Student: The target is 3-hydroxyacyl-[acyl-carrier-protein] dehydratase from an unclassified Amycolatopsis.

Target sequence: MSARIDLSGALPHRYPMLLVDDIVETVPGERLVARKAVTCNEPWYARLGAAASRSSYPESLVLESWAQAAAVLGQLTLGGADRKPDGVTVLGSVSGVRFAQPVLPGEVLEHHVRLDRVLADTLLFSGRSVVGDTEVLTVSRVVAAWRPAERLRPSAAGRDRVRTEGADQ

Starting minibinder: MEVDNIKKDDVYLKDDDDDDEIYVWLFLLIFKNDDDDDDDKKDLLVTLASDKGLLEYPAKNVKDDDIDDVIKEAIKEYKKFIKN

Predicted starting complex, target first:
Amino acid sequence: MSARIDLSGALPHRYPMLLVDDIVETVPGERLVARKAVTCNEPWYARLGAAASRSSYPESLVLESWAQAAAVLGQLTLGGADRKPDGVTVLGSVSGVRFAQPVLPGEVLEHHVRLDRVLADTLLFSGRSVVGDTEVLTVSRVVAAWRPAERLRPSAAGRDRVRTEGADQ
Amino acid sequence: MEVDNIKKDDVYLKDDDDDDEIYVWLFLLIFKNDDDDDDDKKDLLVTLASDKGLLEYPAKNVKDDDIDDVIKEAIKEYKKFIKN
């Protein structure tokens, strides 16, 4: 590996929603390559029984995995600029997200992330994800903000409700 | 298929059978509509995920005002899903 990244320091995510296994290349301020192995032994497959090995990885989680890779690049870019390293990327807007091919257990996602622009704490990302030579995800633009991590569990006064934000993001 | 917008949220659910509470991630994908109509109907995919499993809840031709109701229905279905 060209860079050694402590994912526990770069991302707030933990089991089962830590969806980046390794950072294989990084150029802070510019680009990052990350990997995520997809297995039948992830909770998302728990109720699929014999069908698990033939079931595609959920597209929302492919995108989330890519977004976590982008958050690492954001952290590496902004964390040395007088900010704490434990921030998170908060999505503002999205364009050009396309799920081109399914991802199956036994495959390894390779996320390619570019940081196209930084304006204070606002970041613009683009990129793609591949499995081998096959493109599985493209992302033309994500506008995001780097912010200190925010936890919802301490504020849970206990109701089954959807916490939805207007995602004119 | 191309996504027009996304939404992420966290949901904290109580399991009535065990009095246990579980932490659930919610993802909403809103798909780009290339139709020529001016209405605000959208195709949605709600994904709910936890260490108890994952459920995808699709909904077609949803008006903007009904999106929150679709999310509520998806959560209701997820609660049934993790009890079974």

All structures and binding outcomes here are computed predictions, not laboratory measurements. What does S50L/L54W in the binder do to affinity for the target?

Tutor: It sharply reduces predicted affinity. Binder L54 originally nestles against target W44, P58 and L61, while binder S50 grazes target P43 and W44. The mutant has no reliable pose. Larger side chains may crowd this patch, but neither mutation can be blamed alone.

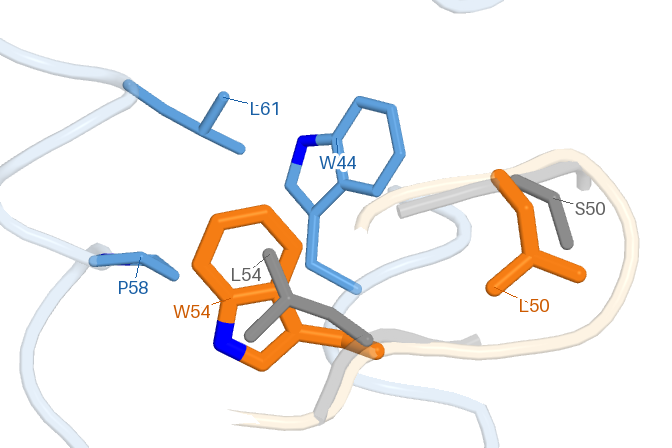
Binder S50L/L54W is overlaid on the earlier pose beside target W44, P58 and L61, with old side chains gray, new ones orange and target residues blue. The close-ups each come from a single predicted structure, whose polar contacts are dashed; the text counts only contacts that most of the models share.

Student: Is L54P/F81I likely to harm binding?

Tutor: Yes, the predicted harm is large. Binder position 54 loses target L61, and position 81 keeps its backbone hydrogen bond to target R47 but stops packing there. The pose shifts, breaking binder V3's backbone bond to target V97. Proline lacks an amide hydrogen and may distort its strand, though F81I could contribute.

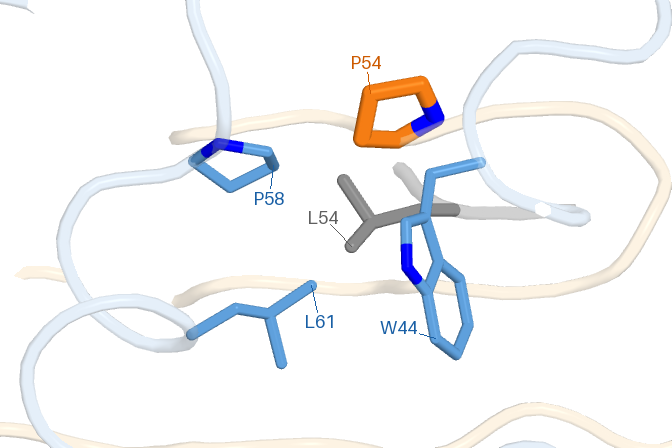
Binder L54P is shown with target W44, P58 and L61.

Student: Does F27R help or hurt?

Tutor: Neither, in the prediction. Binder F27, on the second strand, lies against target M17, S60, L61 and E64. Arginine trades that packing for a salt bridge to E64, while binder K8 loses its own. Binder W25 leaves target P16 and covers S60, L61 and E64, which may compensate. The starting design remains the running best.

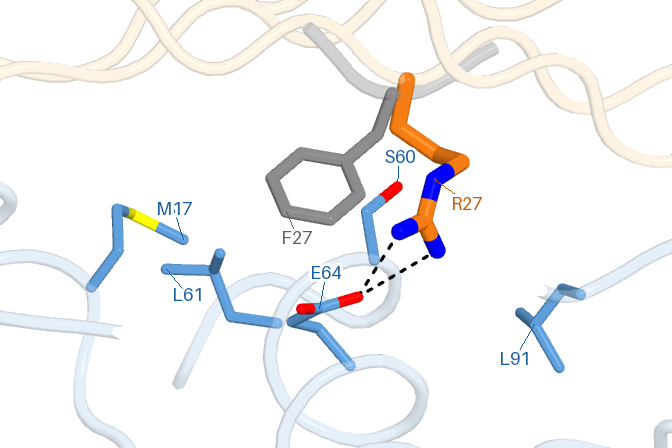
Binder F27R is shown with target M17, S60, L61, E64 and L91.

Student: Any binding penalty from Y12W/I82L?

Tutor: None; it brings a predicted gain and becomes the running best. Binder Y12, on the first strand, only brushes target A156 and R159, whereas tryptophan rests against R159 and D160. Binder position 82 loses its backbone bond to target R47, and binder E2 slips off target G96. A broad indole ring suits arginine's flat charged group, a plausible explanation, though neither mutation is tested alone.

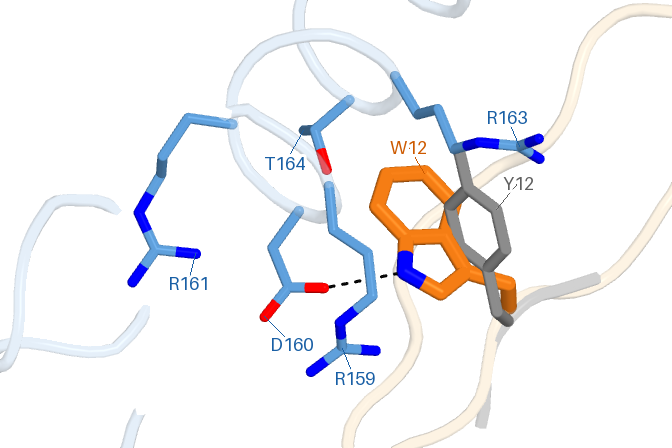
Binder Y12W is shown near target R159, D160 and R161, with the old binder overlaid on the new pose.

Student: Following E2L/D10E, how does binding compare with the running best?

Tutor: It is predicted to be comparable, so neither mutation is kept. Leucine in the binder's opening loop turns a faint touch into packing against target R98, while binder position 10 loses its marginal contact with target R159.

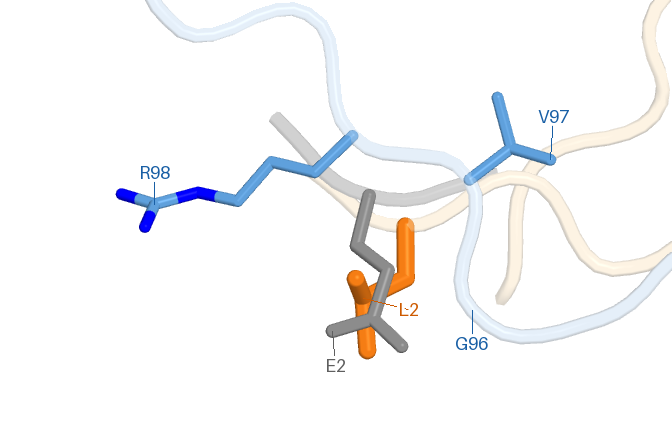
Binder E2L is shown with target G96, V97 and R98.

Student: What does I6F do to affinity?

Tutor: It leaves predicted affinity about level and is not kept. Binder I6 already meets the nonpolar target residues L63 and V94. Phenylalanine also reaches S60 and L91, and binder L29 replaces T47 in packing against target S60. Isoleucine apparently supplies enough hydrophobic surface.

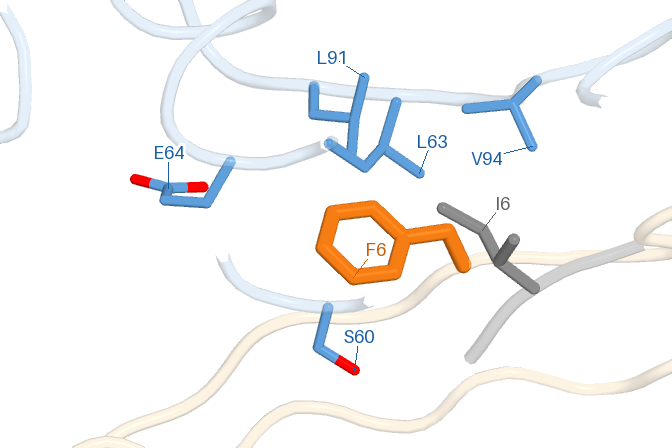
Binder I6F is shown with target S60, L63, E64, L91 and V94.

Student: Is V11F likely to be harmful?

Tutor: No, it is predicted to be beneficial, and joins Y12W/I82L in the running best. Neither side chain at this first-strand position holds a lasting target contact, so direct contacts do not explain the gain. The pose shifts and binder E2 settles against target R98, suggesting an indirect effect.

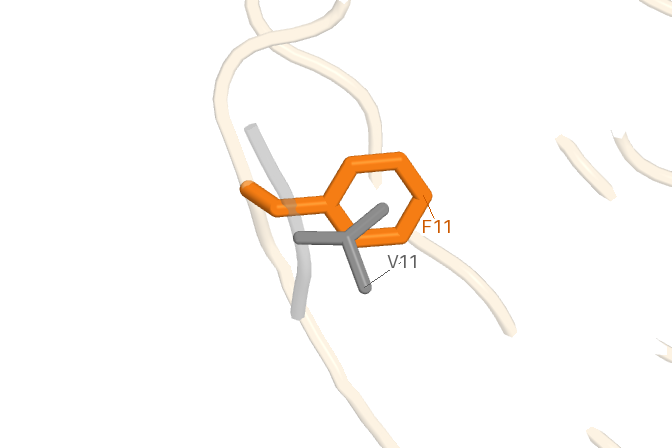
Binder V11F is shown with no target residue close enough to draw.

Student: Does V3Q/K52Q help or hurt?

Tutor: It hurts predicted binding badly. Binder V3 makes a backbone-to-backbone hydrogen bond with target V97 and tucks against V97 and F99; glutamine loses all this and merely skims target V94. Binder E2 also loses its packing and salt bridge with target R98. Binder position 52 keeps its backbone bond to target R47, and binder L82 gains one. That points toward V3Q, a polar residue on a nonpolar patch, without proving it.

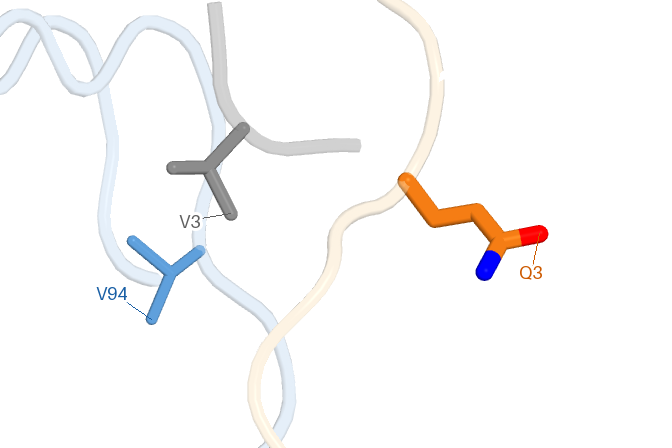
Binder V3Q is shown near target V94, with the old binder overlaid on the new pose.

Student: Any penalty from I6F now that V11F is present?

Tutor: None is predicted, and no bonus either. The ring adds target S60 to the existing contacts with L63, L91 and V94. Binder L29 again takes over T47's packing, and binder E2 lets go of target R98. Isoleucine stays.

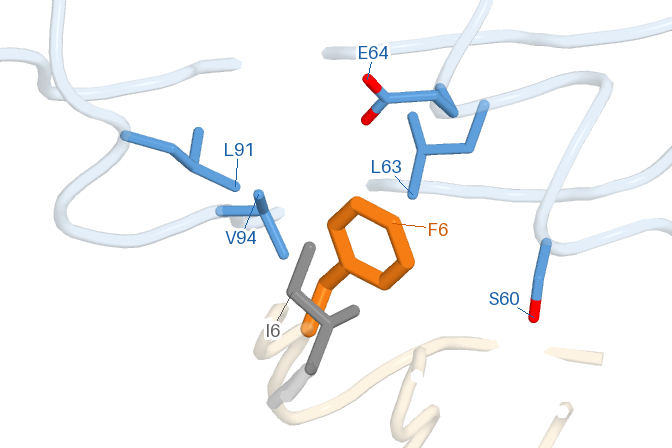
Binder I6F is shown among target S60, L63, E64, L91 and V94.

Student: Following D10T/F27E, how does the design compare with the running best?

Tutor: It is predicted to bind far worse. Binder position 10 has no stable target contact either way. Glutamate at binder position 27 hydrogen-bonds to target S60, but gives up the ring's packing and puts negative charge beside target E64. Binder W25 shifts toward target L61 and E64, much as with F27R. Since arginine is tolerated, charge repulsion is a likelier cause than lost packing alone, although D10T is not ruled out.

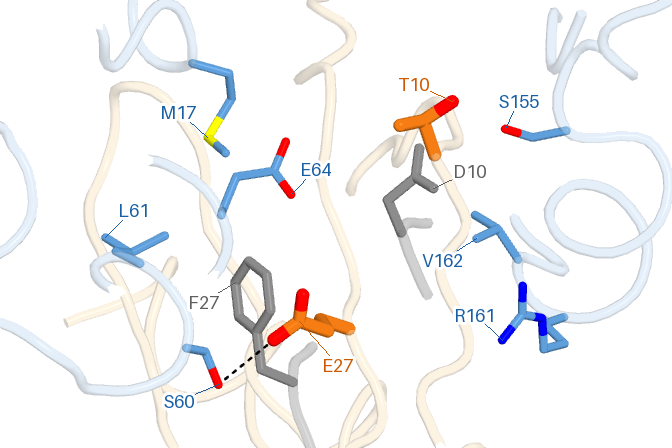
Binder D10T/F27E is shown with target residues including M17, S60, L61 and E64.

Student: What does D36T do to affinity?

Tutor: Computed affinity hardly moves. This binder loop position makes no persistent target contact with either residue, and the running best stands.

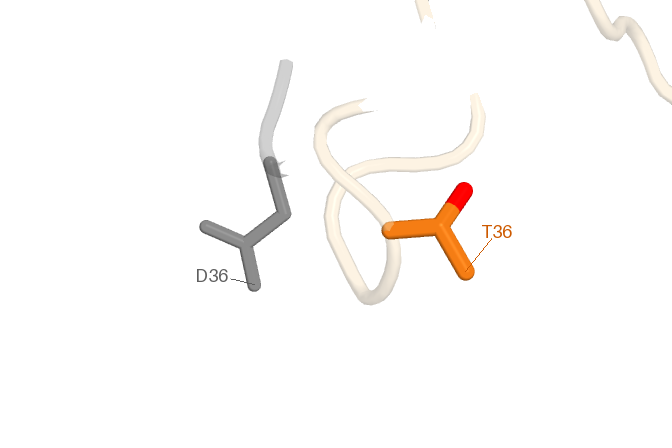
Binder D36T is shown with the old binder overlaid on the new pose and no target residue near enough to draw.

Student: Is N84Q likely to harm binding?

Tutor: No, it is predicted to be neutral and is not kept. The binder's terminal residue only grazes target R47, and a longer amide does the same.

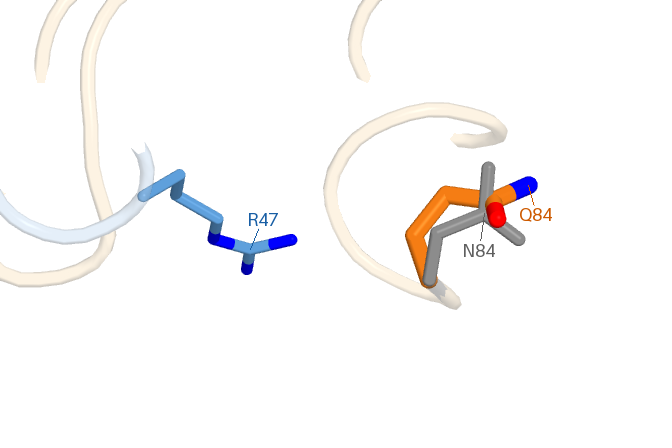
Binder N84Q is shown with target R47.

Student: Does M1G help or hurt?

Tutor: Neither, as modelled. The binder's first residue lightly brushes target V97 and R98 with or without its side chain. Methionine stays, though it seems to contribute little.

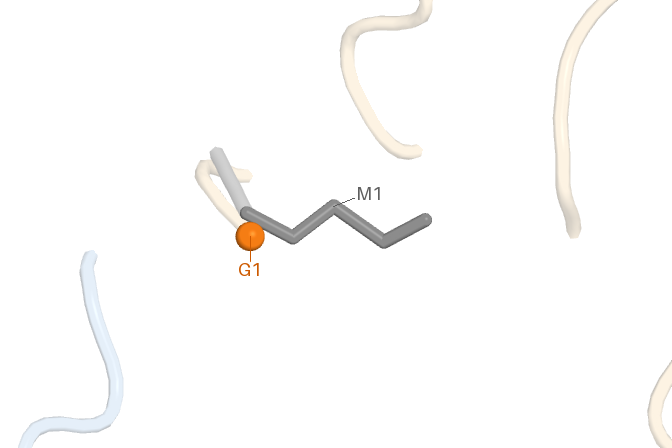
Binder M1G is shown with no target residue close enough to draw.

Student: Any binding penalty from D9K/G53A?

Tutor: No penalty or bonus is predicted, and the pair is dropped. The charge reversal at binder position 9 creates no steady contact. Alanine on the fourth strand keeps a faint touch on target P43 and adds one on R47, while binder E2 loses its salt bridge to target R98.

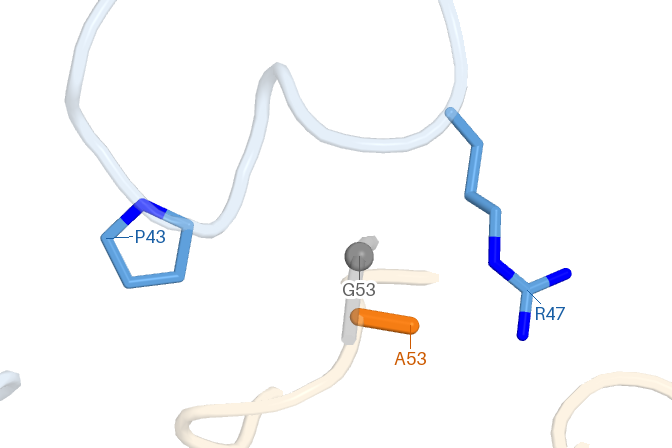
Binder G53A is shown with target P43 and R47.

Student: Following N84T, how does binding compare with the running best?

Tutor: It is expected to be similar, so asparagine stays. Threonine gains a hydrogen bond to target R47, while the bridge from binder E2 to target R98 disappears. These may cancel, or both may be worth little in competition with water.

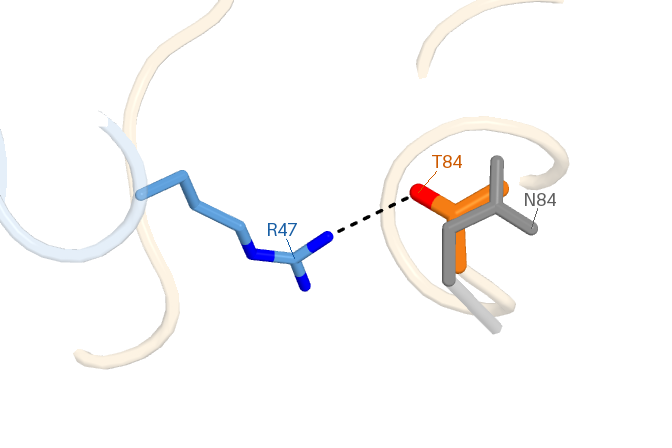
Binder N84T is shown with target R47.

Student: What does K8R do to affinity?

Tutor: Predicted affinity is about unchanged, and lysine stays. Both positive side chains bridge from the first strand to target E64. Arginine also leans on target L91, but binder I6 loses that contact, so the packing seems merely to change hands.

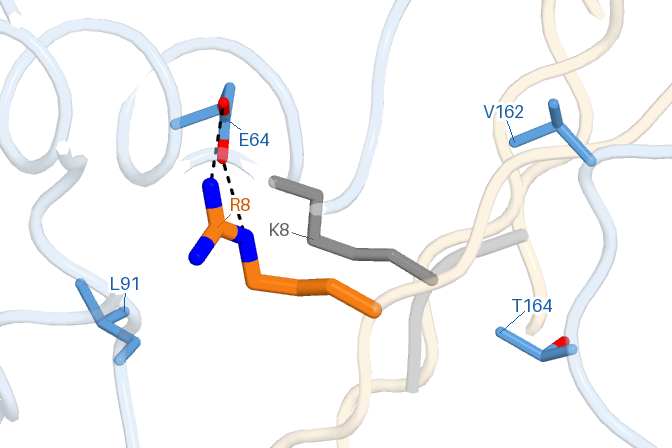
Binder K8R is shown with target E64, L91, V162 and T164.

Student: Is N84H likely to be harmful?

Tutor: No, the prediction is neutral, and it is not carried forward. Histidine, like asparagine, only skims target R47 from the binder's tail.

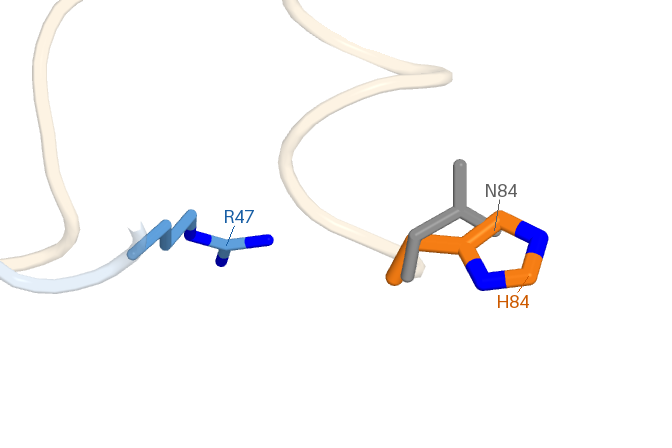
Binder N84H is shown with target R47.

Student: Does N5W/T47I help or hurt?

Tutor: It greatly hurts predicted binding. Binder T47, on the third strand, hydrogen-bonds to target S60; isoleucine keeps the packing but has no hydroxyl for that bond. Binder position 5 goes from brushing target V94 to lying against S93. As the pose shifts, binder M1 gains target F99, but binder E2 and I6 lose target R98 and L91, respectively. The missing hydroxyl, the bulky tryptophan or both could be responsible.

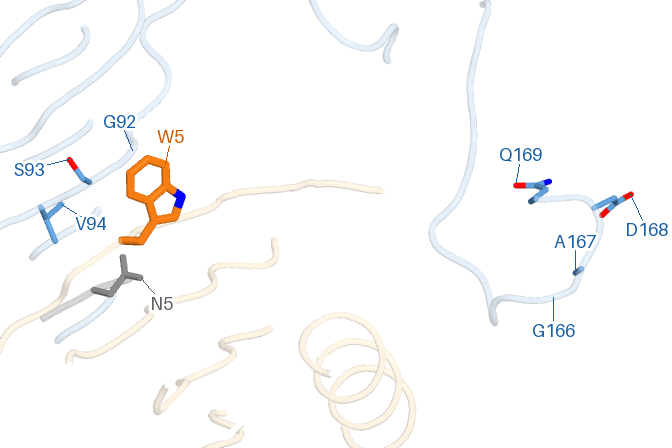
Binder N5W is shown with target residues including G92, S93, V94 and A167.

Student: Which design is best overall?

Tutor: The one carrying V11F/Y12W/I82L. It is predicted to bind far better than the start, with a confidently modelled interface.

Its sequence is: MEVDNIKKDDFWLKDDDDDDEIYVWLFLLIFKNDDDDDDDKKDLLVTLASDKGLLEYPAKNVKDDDIDDVIKEAIKEYKKFLKN

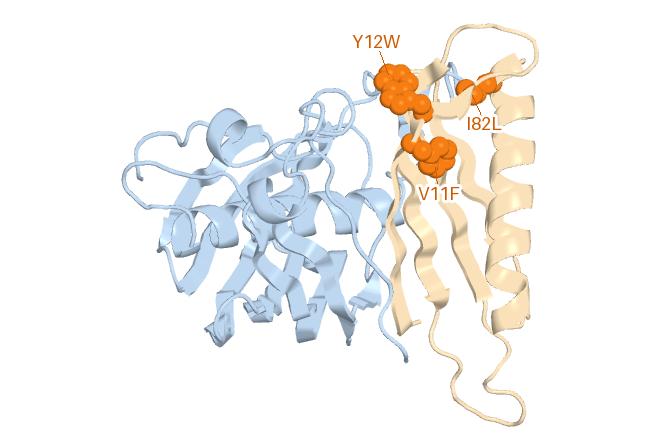
The final complex is shown with the target pale blue, the binder pale orange and the V11F/Y12W/I82L side chains as orange spheres.

Student: What does this target want from a binder?

Tutor: The predictions favor modestly sized nonpolar side chains on its hydrophobic patches: binder V3 against target V97 and F99, with its backbone bond intact; binder I6 against target L63, L91 and V94, where phenylalanine does about as well; and binder L54 against target W44, P58 and L61. Binder W25 and F27 provide aromatic cover around target M17, while binder L29 and A49 meet target F99 and W44, respectively.

The favored design also keeps positive binder K8 beside target E64, the hydroxyl of binder T47 at target S60, and backbone bonds from binder K52 and F81 to target R47. Its gains come with phenylalanine at binder position 11, apparently indirectly, and with Y12W/I82L as a pair, although W12's packing is not among the final design's main contacts.

The predictions argue against negative charge at binder position 27, a polar residue at 3, proline or extra bulk around 54, and tryptophan at 5 combined with loss of the hydroxyl at 47. Each of those warnings is inferred from paired mutations. Changes at the binder's ends or at loop position 36 make little predicted difference.